Q: The target is the DUF4355 domain-containing protein from Lactobacillaceae: METANTDPAATPNNQENNEQTETVTLTAEELQSKLDSEADKRAAKAVETAKAKWVEQQKTALEEAKNQGAKLAQMSAAEKAKQAEKERQEALDAREAELNKRELTANTTALLVESNLPKDLVEPLVALGDAELIKSTTETLQKTLQQEVNRRVQESLQSEPPKNGSTALDGADDPFKRAEARYK

The starting minibinder is: MSLREELEEELEIYVALIIKTAELDESDDPDYERYKRMLRRSQRRIADLKDRIKEEERRRRRS

Co-folded model of the target and the binder:
């Protein structure tokens, strides 16, 4: 009955026929009263049917919630136990690794002092993780440093490095050049 | 080349990288960070070679 089509233009003209609305309303009130009575009867039956379905759904949902709650509690407890054991093992492994690293650090520091090498080199040597490897690498380090010192002294005694002598060092024989070629 | 020969070669490279990194450590030279990365890559290769050598020796003892 209410037409929104007149909303923007003439608000009072189209929606204010109260006399016709009242006449139709009285007839519609009689029809509406009968429809309300039948609707109440259908609504009461629908409510009873809905209550019965709702009660059945609540029983089913309660049983499913009880089953899912028990399953989640069982899974959660087993998952927690497994996670706790994993964390315990990881903590033990981390402690052992830390103690091994402290031991290697102390031994490598002593080796560096014995070899008259700077203690600043301890970290890359300890990263090798193996005492035999650290010892052999420290010996190579001493030799390589001595060779580099000798090379620089020879260069400072000459006004220009001999290119022929320097080019006698093949790139494959120079570990500094090999490092650059491998890891550009 | 054997795995042990590869390891010996990589250790020579690692030593060169240690020396170079220490030399650059006291400067704001942008190459310091590059050499630090190269040093880490070399350390990883050494670890890989050590593991492969252990696996090779374990296979030989099984026969």
């Amino acid at each position: 009955m209410e037409t929104a089509n007149t909303d923007p233009a003439a608000t009072p003209n189209n929606q204010e026929n109260n006399e016709q609305t009242e006449t139709v309303t009285l007839t519609a009130e009689e029809l509406q009263s009968k429809l309300d009575s039948e609707a109440d009867k259908r609504a009461a039956k629908a409510v009873e049917t809905a209550k019965a379905k709702w009660v059945e759904q609540q029983k089913t949902a309660l049983e499913e919630a009880k089953n899912q709650g028990a399953k989640l509690a069982q899974m959660s407890a087993a998952e927690k136990a497994k996670q706790a054991e994993k964390e315990r093992q990881e903590a033990l492994d981390a402690r052992e690794a830390e103690l091994n690293k402290r031991e290697l650090t102390a031994n490598t520091t002593a080796l560096l002092v014995e070899s008259n090498l700077p203690k600043d080199l301890v970290e890359p040597l300890v990263a090798l993780g193996d005492a035999e490897l650290i010892k052999s690498t420290t010996e190579t380090l001493q030799k390589t440093l001595q060779q580099e010192v000798n090379r620089r002294v020879q260069e400072s005694l000459q006004s220009e490095p001999p290119k022929n002598g320097s080019t006698a060092l093949d790139g494959a024989d120079d570990p500094f050049k090999r490092a650059e070629a491998r890891y550009k | 080349m054997s795995l042990r020969e590869e390891l010996e070669e990589e250790l020579e490279i690692y030593v060169a990288l240690i020396i170079k990194t220490a030399e650059l450590d006291e400067s704001d030279d942008p190459d310091y960070e590059r050499y630090k990365r190269m040093l880490r890559r070399s350390q990883r290769r050494i670890a890989d070679l050590k593991d492969r050598i252990k696996e090779e020796e374990r296979r030989r003892r099984r026969s």

A: Nothing here is measured in a lab: every structure and outcome is a computational prediction.

Q: What do V15D and K50L do?

A: They are predicted to be severely damaging, leaving no reliable bound structure. In the starting binder, Val15 on helix 1 rests against the target's Thr140, Leu141 and Thr144, while Lys50 on helix 2 touches Leu133 and hydrogen-bonds to the Leu128 backbone. Burying aspartate is probably costly, and leucine's side chain cannot make that bond.

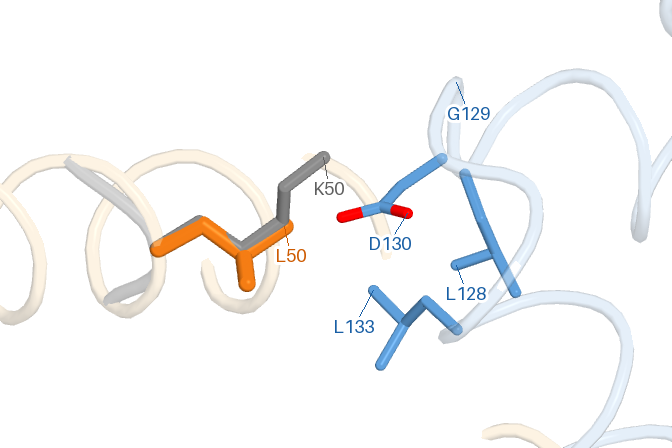
K50L near target Leu128 and Leu133, overlaid on the earlier pose, with the old side chain gray, the new orange and target residues blue. These views use one predicted model apiece and draw its polar contacts as dashes; the text follows the consensus of the predictions, so the two can differ.

Q: What about A16W and I19Y, both on helix 1?

A: This variant is predicted to bind more weakly than the start. Trp16 keeps alanine's contacts with the target's Pro175 and Phe176 and adds Thr144. Tyr19 retains Leu145 and reaches Glu148 and Arg152, but gives up isoleucine's packing against Leu141, Thr144 and Phe176. Two large rings may crowd this greasy patch.

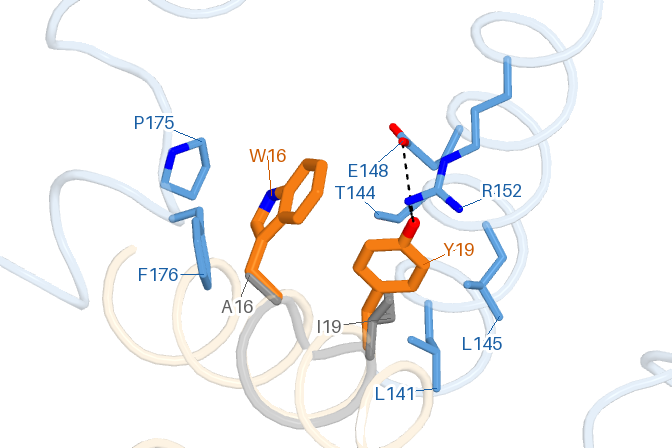
I19Y and A16W among target Leu141, Thr144, Leu145, Arg152 and Phe176.

Q: And E9D with E12S?

A: Both together are predicted to be tolerated, without gain, so the start stays. The shorter Asp9 preserves the salt bridges to the target's Arg178 and Arg182, and Ser12 replaces a salt bridge to Arg178 with a hydrogen bond.

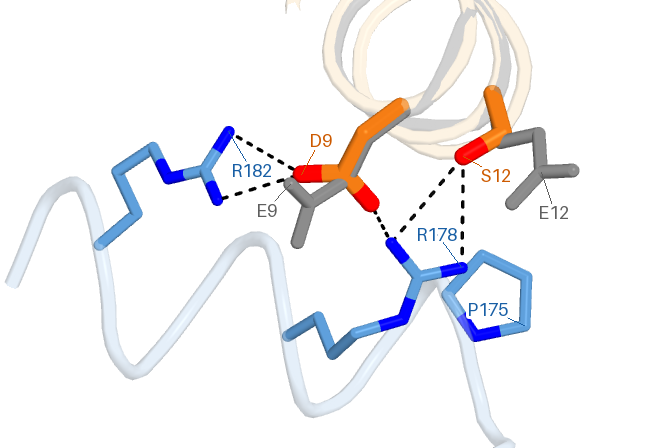
E9D and E12S beside target Arg178 and Arg182.

Q: How do Y14W and R41W fare?

A: Much weaker binding is predicted. Tyr14 lies against the target's Pro124 and Leu128 and hydrogen-bonds to the Pro124 backbone. Tryptophan reaches Leu125 and Thr137 but loses Leu128 and that bond, which may explain the drop. Trp41 leans on target Tyr183, as arginine does.

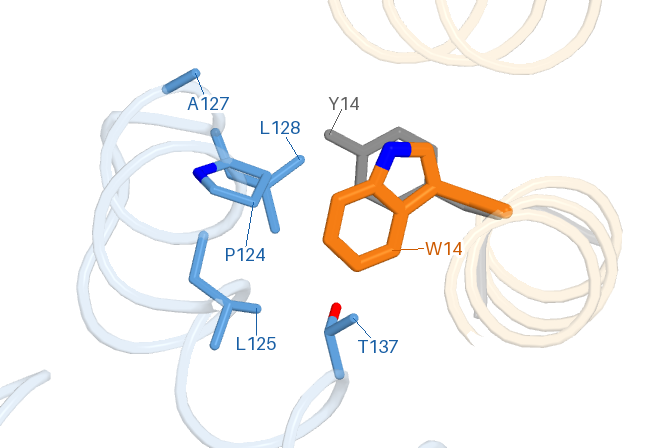
Y14W with target Pro124, Leu125, Leu128 and Thr137.

Q: What happens with L17I and M38W?

A: Predicted binding is essentially unchanged, and neither is kept. Ile17 holds the target's Ala179 but loses Tyr183. On helix 2, Trp38 keeps methionine's Glu180 and Tyr183 contacts, adding Phe176, Lys184 and a hydrogen bond to the Tyr183 backbone. Gains and losses may cancel.

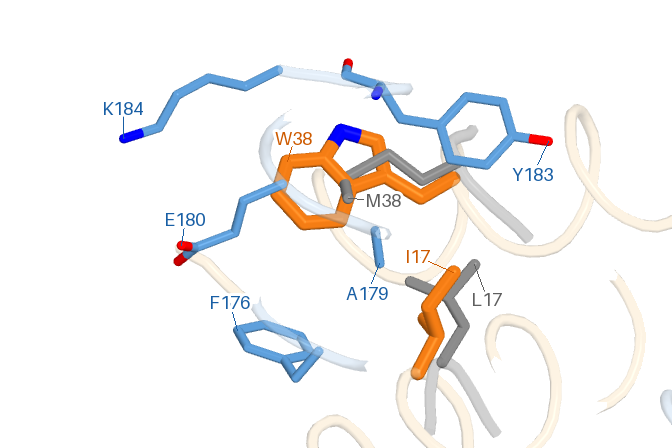
M38W and L17I near target Phe176, Ala179, Glu180 and Tyr183.

Q: What comes of A22H and I46V?

A: This step is predicted to be advantageous and becomes the best design so far. Ala22 only grazes the target's Leu121, whereas histidine packs against Pro118 and Leu121 and hydrogen-bonds to Asp120. The smaller Val46 loosens contact with target Leu128. The ring's reach is a plausible cause, though neither mutation appears alone.

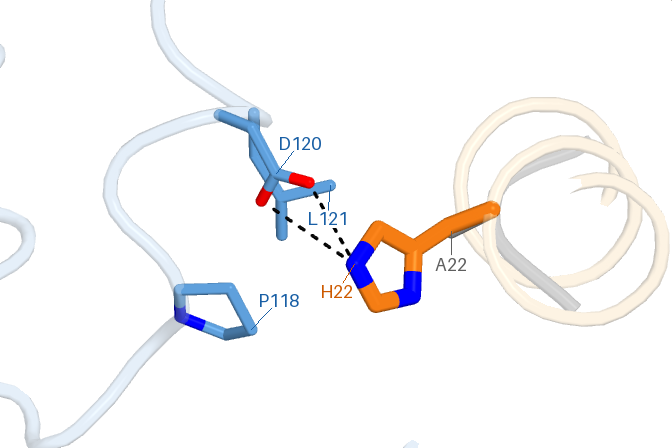
A22H beside target Pro118, Asp120 and Leu121.

Q: On that design, what do S42I and K50H do?

A: They are predicted to weaken binding. Ile42 touches the target's Tyr183, as serine does. His50 keeps Leu133 but trades lysine's hydrogen bond to the Leu128 backbone for one to Asp130. The binder's Leu17 and Ile19 also lose Tyr183 and Phe176, respectively, suggesting a disturbed fit.

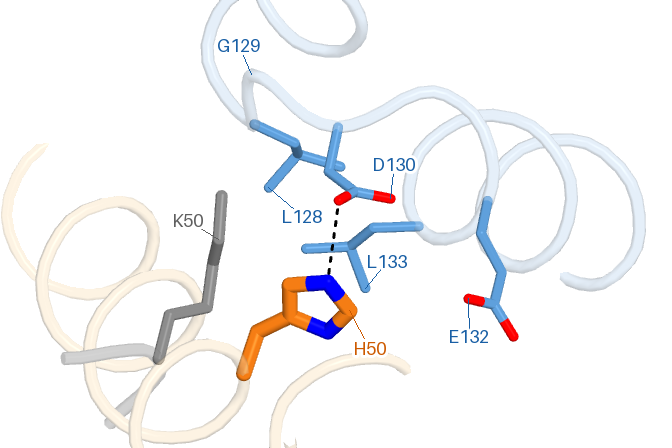
K50H near target Leu128, Asp130 and Leu133.

Q: And L17Y with Q43A?

A: The pair is predicted to be highly damaging. Tyr17 keeps the target's Ala179 but swaps Tyr183 for Phe176, and Ala43 loses glutamine's contact with Ala127. The binder's Glu10 and Ile13 also lose packing on Tyr183 and Arg182, respectively, so the bulky ring may be displacing that target helix.

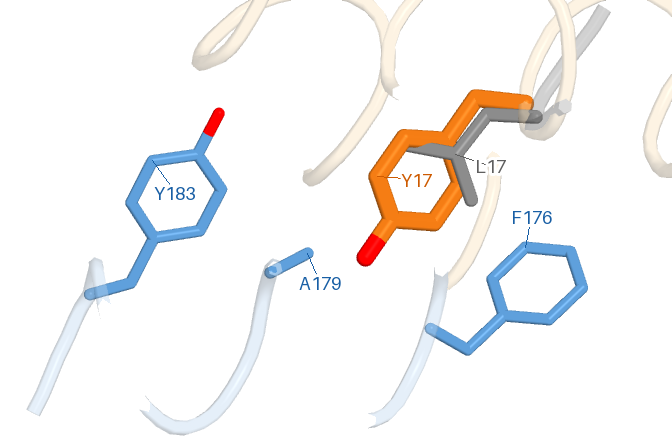
L17Y among target Phe176, Ala179 and Tyr183.

Q: What follows from A16K and I19R?

A: The binder is predicted to bind far more weakly. Lys16 loses alanine's contacts with the target's Pro175 and Phe176, while Arg19 keeps Leu141 and Thr144 but loses Leu145 and Phe176. Long, charged side chains probably suit this nonpolar surface poorly.

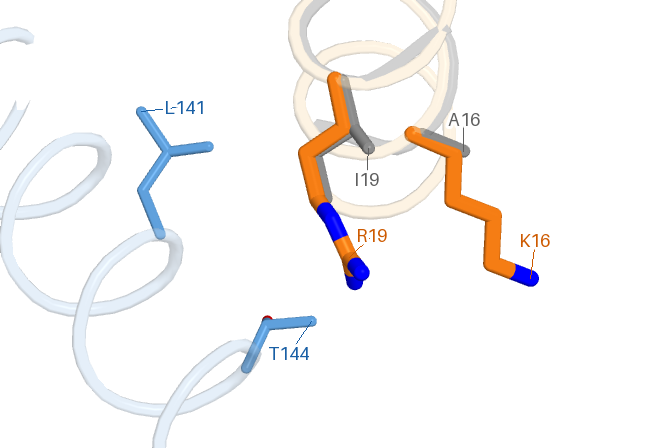
I19R and A16K with target Leu141 and Thr144, the old binder overlaid on the new pose.

Q: How about R4K and E9D?

A: These are predicted to be neutral and are not carried forward. Neither residue at binder position 4 makes lasting contact. Glu9 here pairs only with the target's Arg182; Asp9 adds Arg178, to no evident benefit.

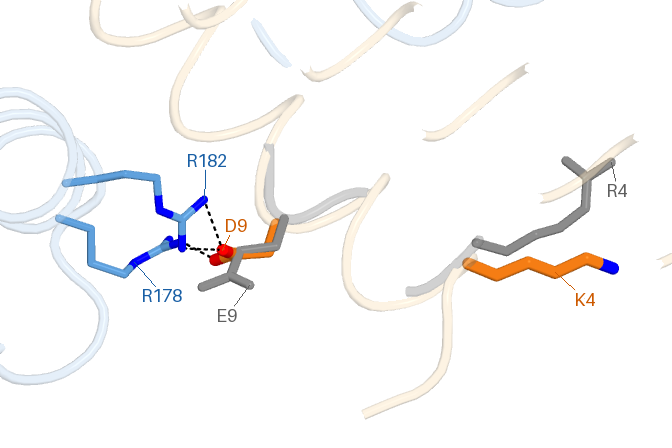
E9D and R4K, with target Arg178 and Arg182.

Q: What do E9R and L11N do?

A: The step is predicted to be tolerated, leaving the best design so far unchanged. Arg9 gives up the target's Arg182 and sits near the like-charged Arg178, but a salt bridge to Asp173 may compensate. Asn11 exchanges leucine's packing on Leu133 for a hydrogen bond to Thr137.

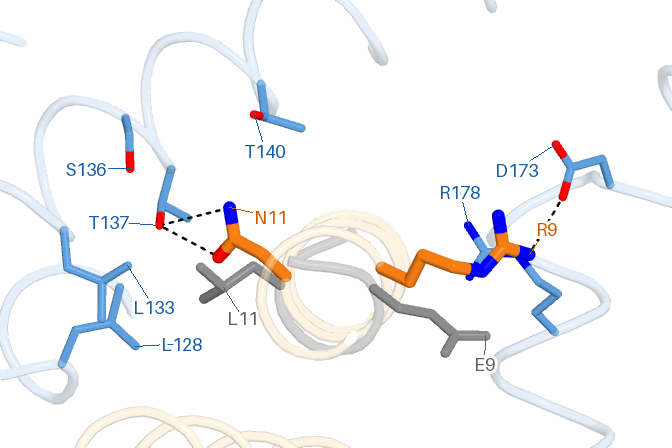
L11N and E9R near target Leu133, Thr137, Asp173 and Arg178.

Q: And H22Y with D51A?

A: No real change is predicted, so His22 and Asp51 stay. Tyr22 covers the target's Pro118, Asp120 and Leu121 without histidine's hydrogen bond, suggesting that ring packing is enough. Binder position 51 stays clear of the target either way.

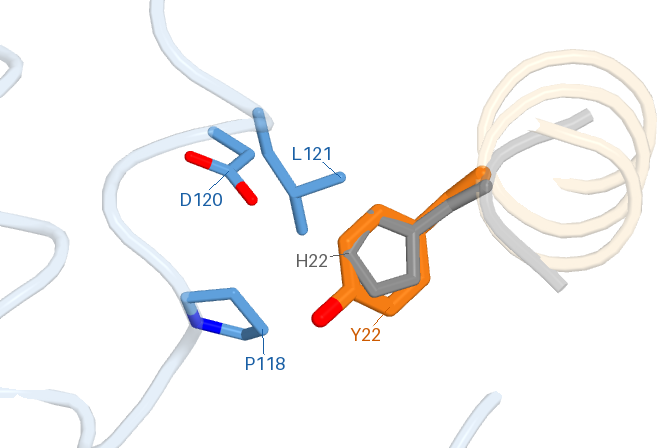
H22Y against target Pro118, Asp120 and Leu121.

Q: What is the effect of V15A and R34L?

A: This variant is predicted to bind more tightly and is now the best design so far. Ala15 keeps the target's Thr140 and Leu141 but loses Thr144. Meanwhile the binder's Glu12 gains Thr140 and its Ile18 gains Leu121 and Leu125, so helix 1 may settle closer. Leu34 trades a salt bridge with target Glu180 for packing on Lys184. Either mutation could be responsible.

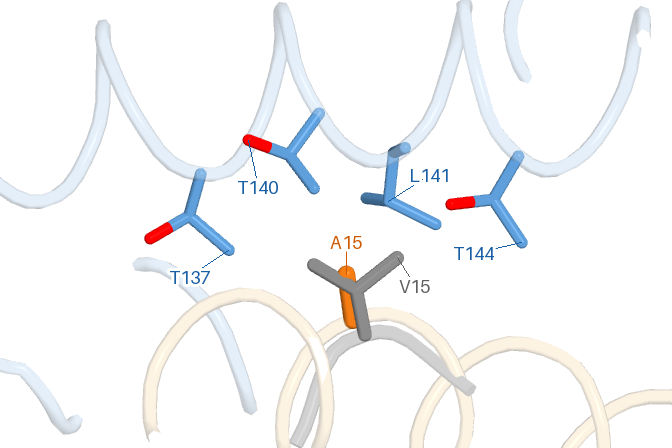
V15A facing target Thr140, Leu141 and Thr144.

Q: From there, what about A15S and L17Q?

A: A large loss of affinity is predicted. Ser15 keeps alanine's contacts and hydrogen-bonds to the target's Thr137 backbone, and Gln17 still touches Ala179. Yet the binder's Glu10 and Ile13 lose packing on Tyr183, and Glu12 on Thr140. Shielding polar groups from water may cost more than the new bond repays.

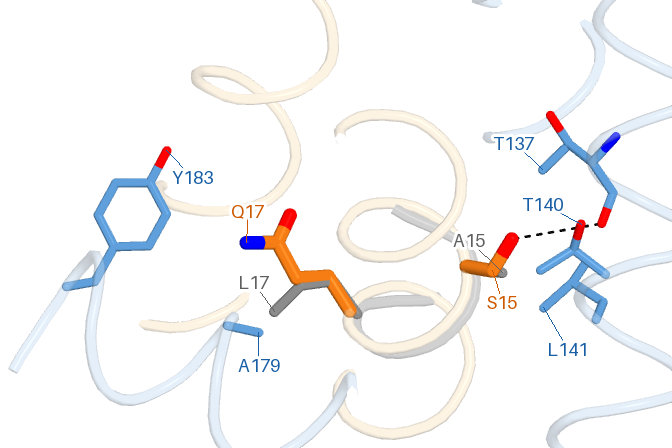
A15S and L17Q near target Thr137, Thr140, Leu141 and Ala179.

Q: And A15L with E23Y?

A: Together they are predicted to be very damaging. Leu15 touches the same target residues as alanine, Thr140 and Leu141, but the binder's Glu12 loses Thr140, perhaps because the bulk pushes the helix away. Tyr23 exchanges the salt bridge to target Arg152 for packing on Leu145, which may also hurt.

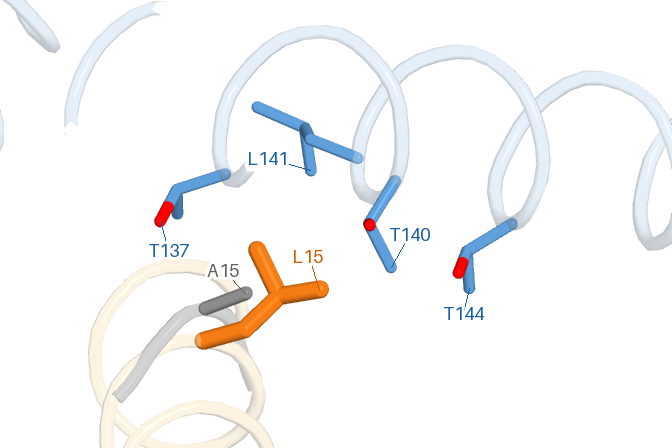
A15L facing target Thr137, Thr140, Leu141 and Thr144.

Q: Which design is best overall?

A: The one carrying A22H, I46V, V15A and R34L, which has a confidently modelled interface and is predicted to bind more tightly than the start: MSLREELEEELEIYAALIIKTHELDESDDPDYELYKRMLRRSQRRVADLKDRIKEEERRRRRS

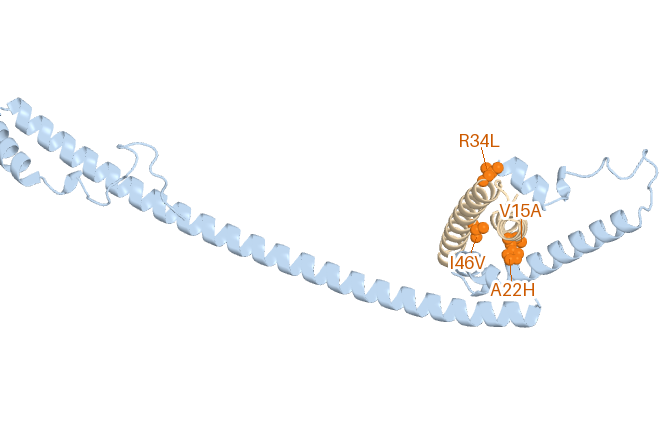
The final complex, target pale blue and binder pale orange, with side chains that differ from the start as orange spheres.

Q: What does this target want from a binder?

A: Mutations come in pairs, so single-position lessons are inferences. The predictions favor a snug, mostly nonpolar face on helix 1: Ala15 against the target's Thr140 and Leu141, Ala16 against Pro175 and Phe176, leucine or isoleucine at 17 against Ala179, and Ile19 among Leu141, Leu145 and Phe176. Binder Ile13 and Ile18, never varied, extend that face.

Around it, they favor Tyr14 on the target's Pro124, a histidine or tyrosine ring at 22 on Pro118 and Leu121, and Glu23 paired with Arg152. On helix 2, Leu34 and Met38 cover target Lys184 and Tyr183, with Val46 on Leu128 and Lys50 on Leu133.

Binder positions 4, 9, 11, 12, 38 and 51 appear forgiving. The predictions argue against tryptophan at 14, and against charged, polar or oversized side chains at 15, 16, 17 and 19, even when they add contacts.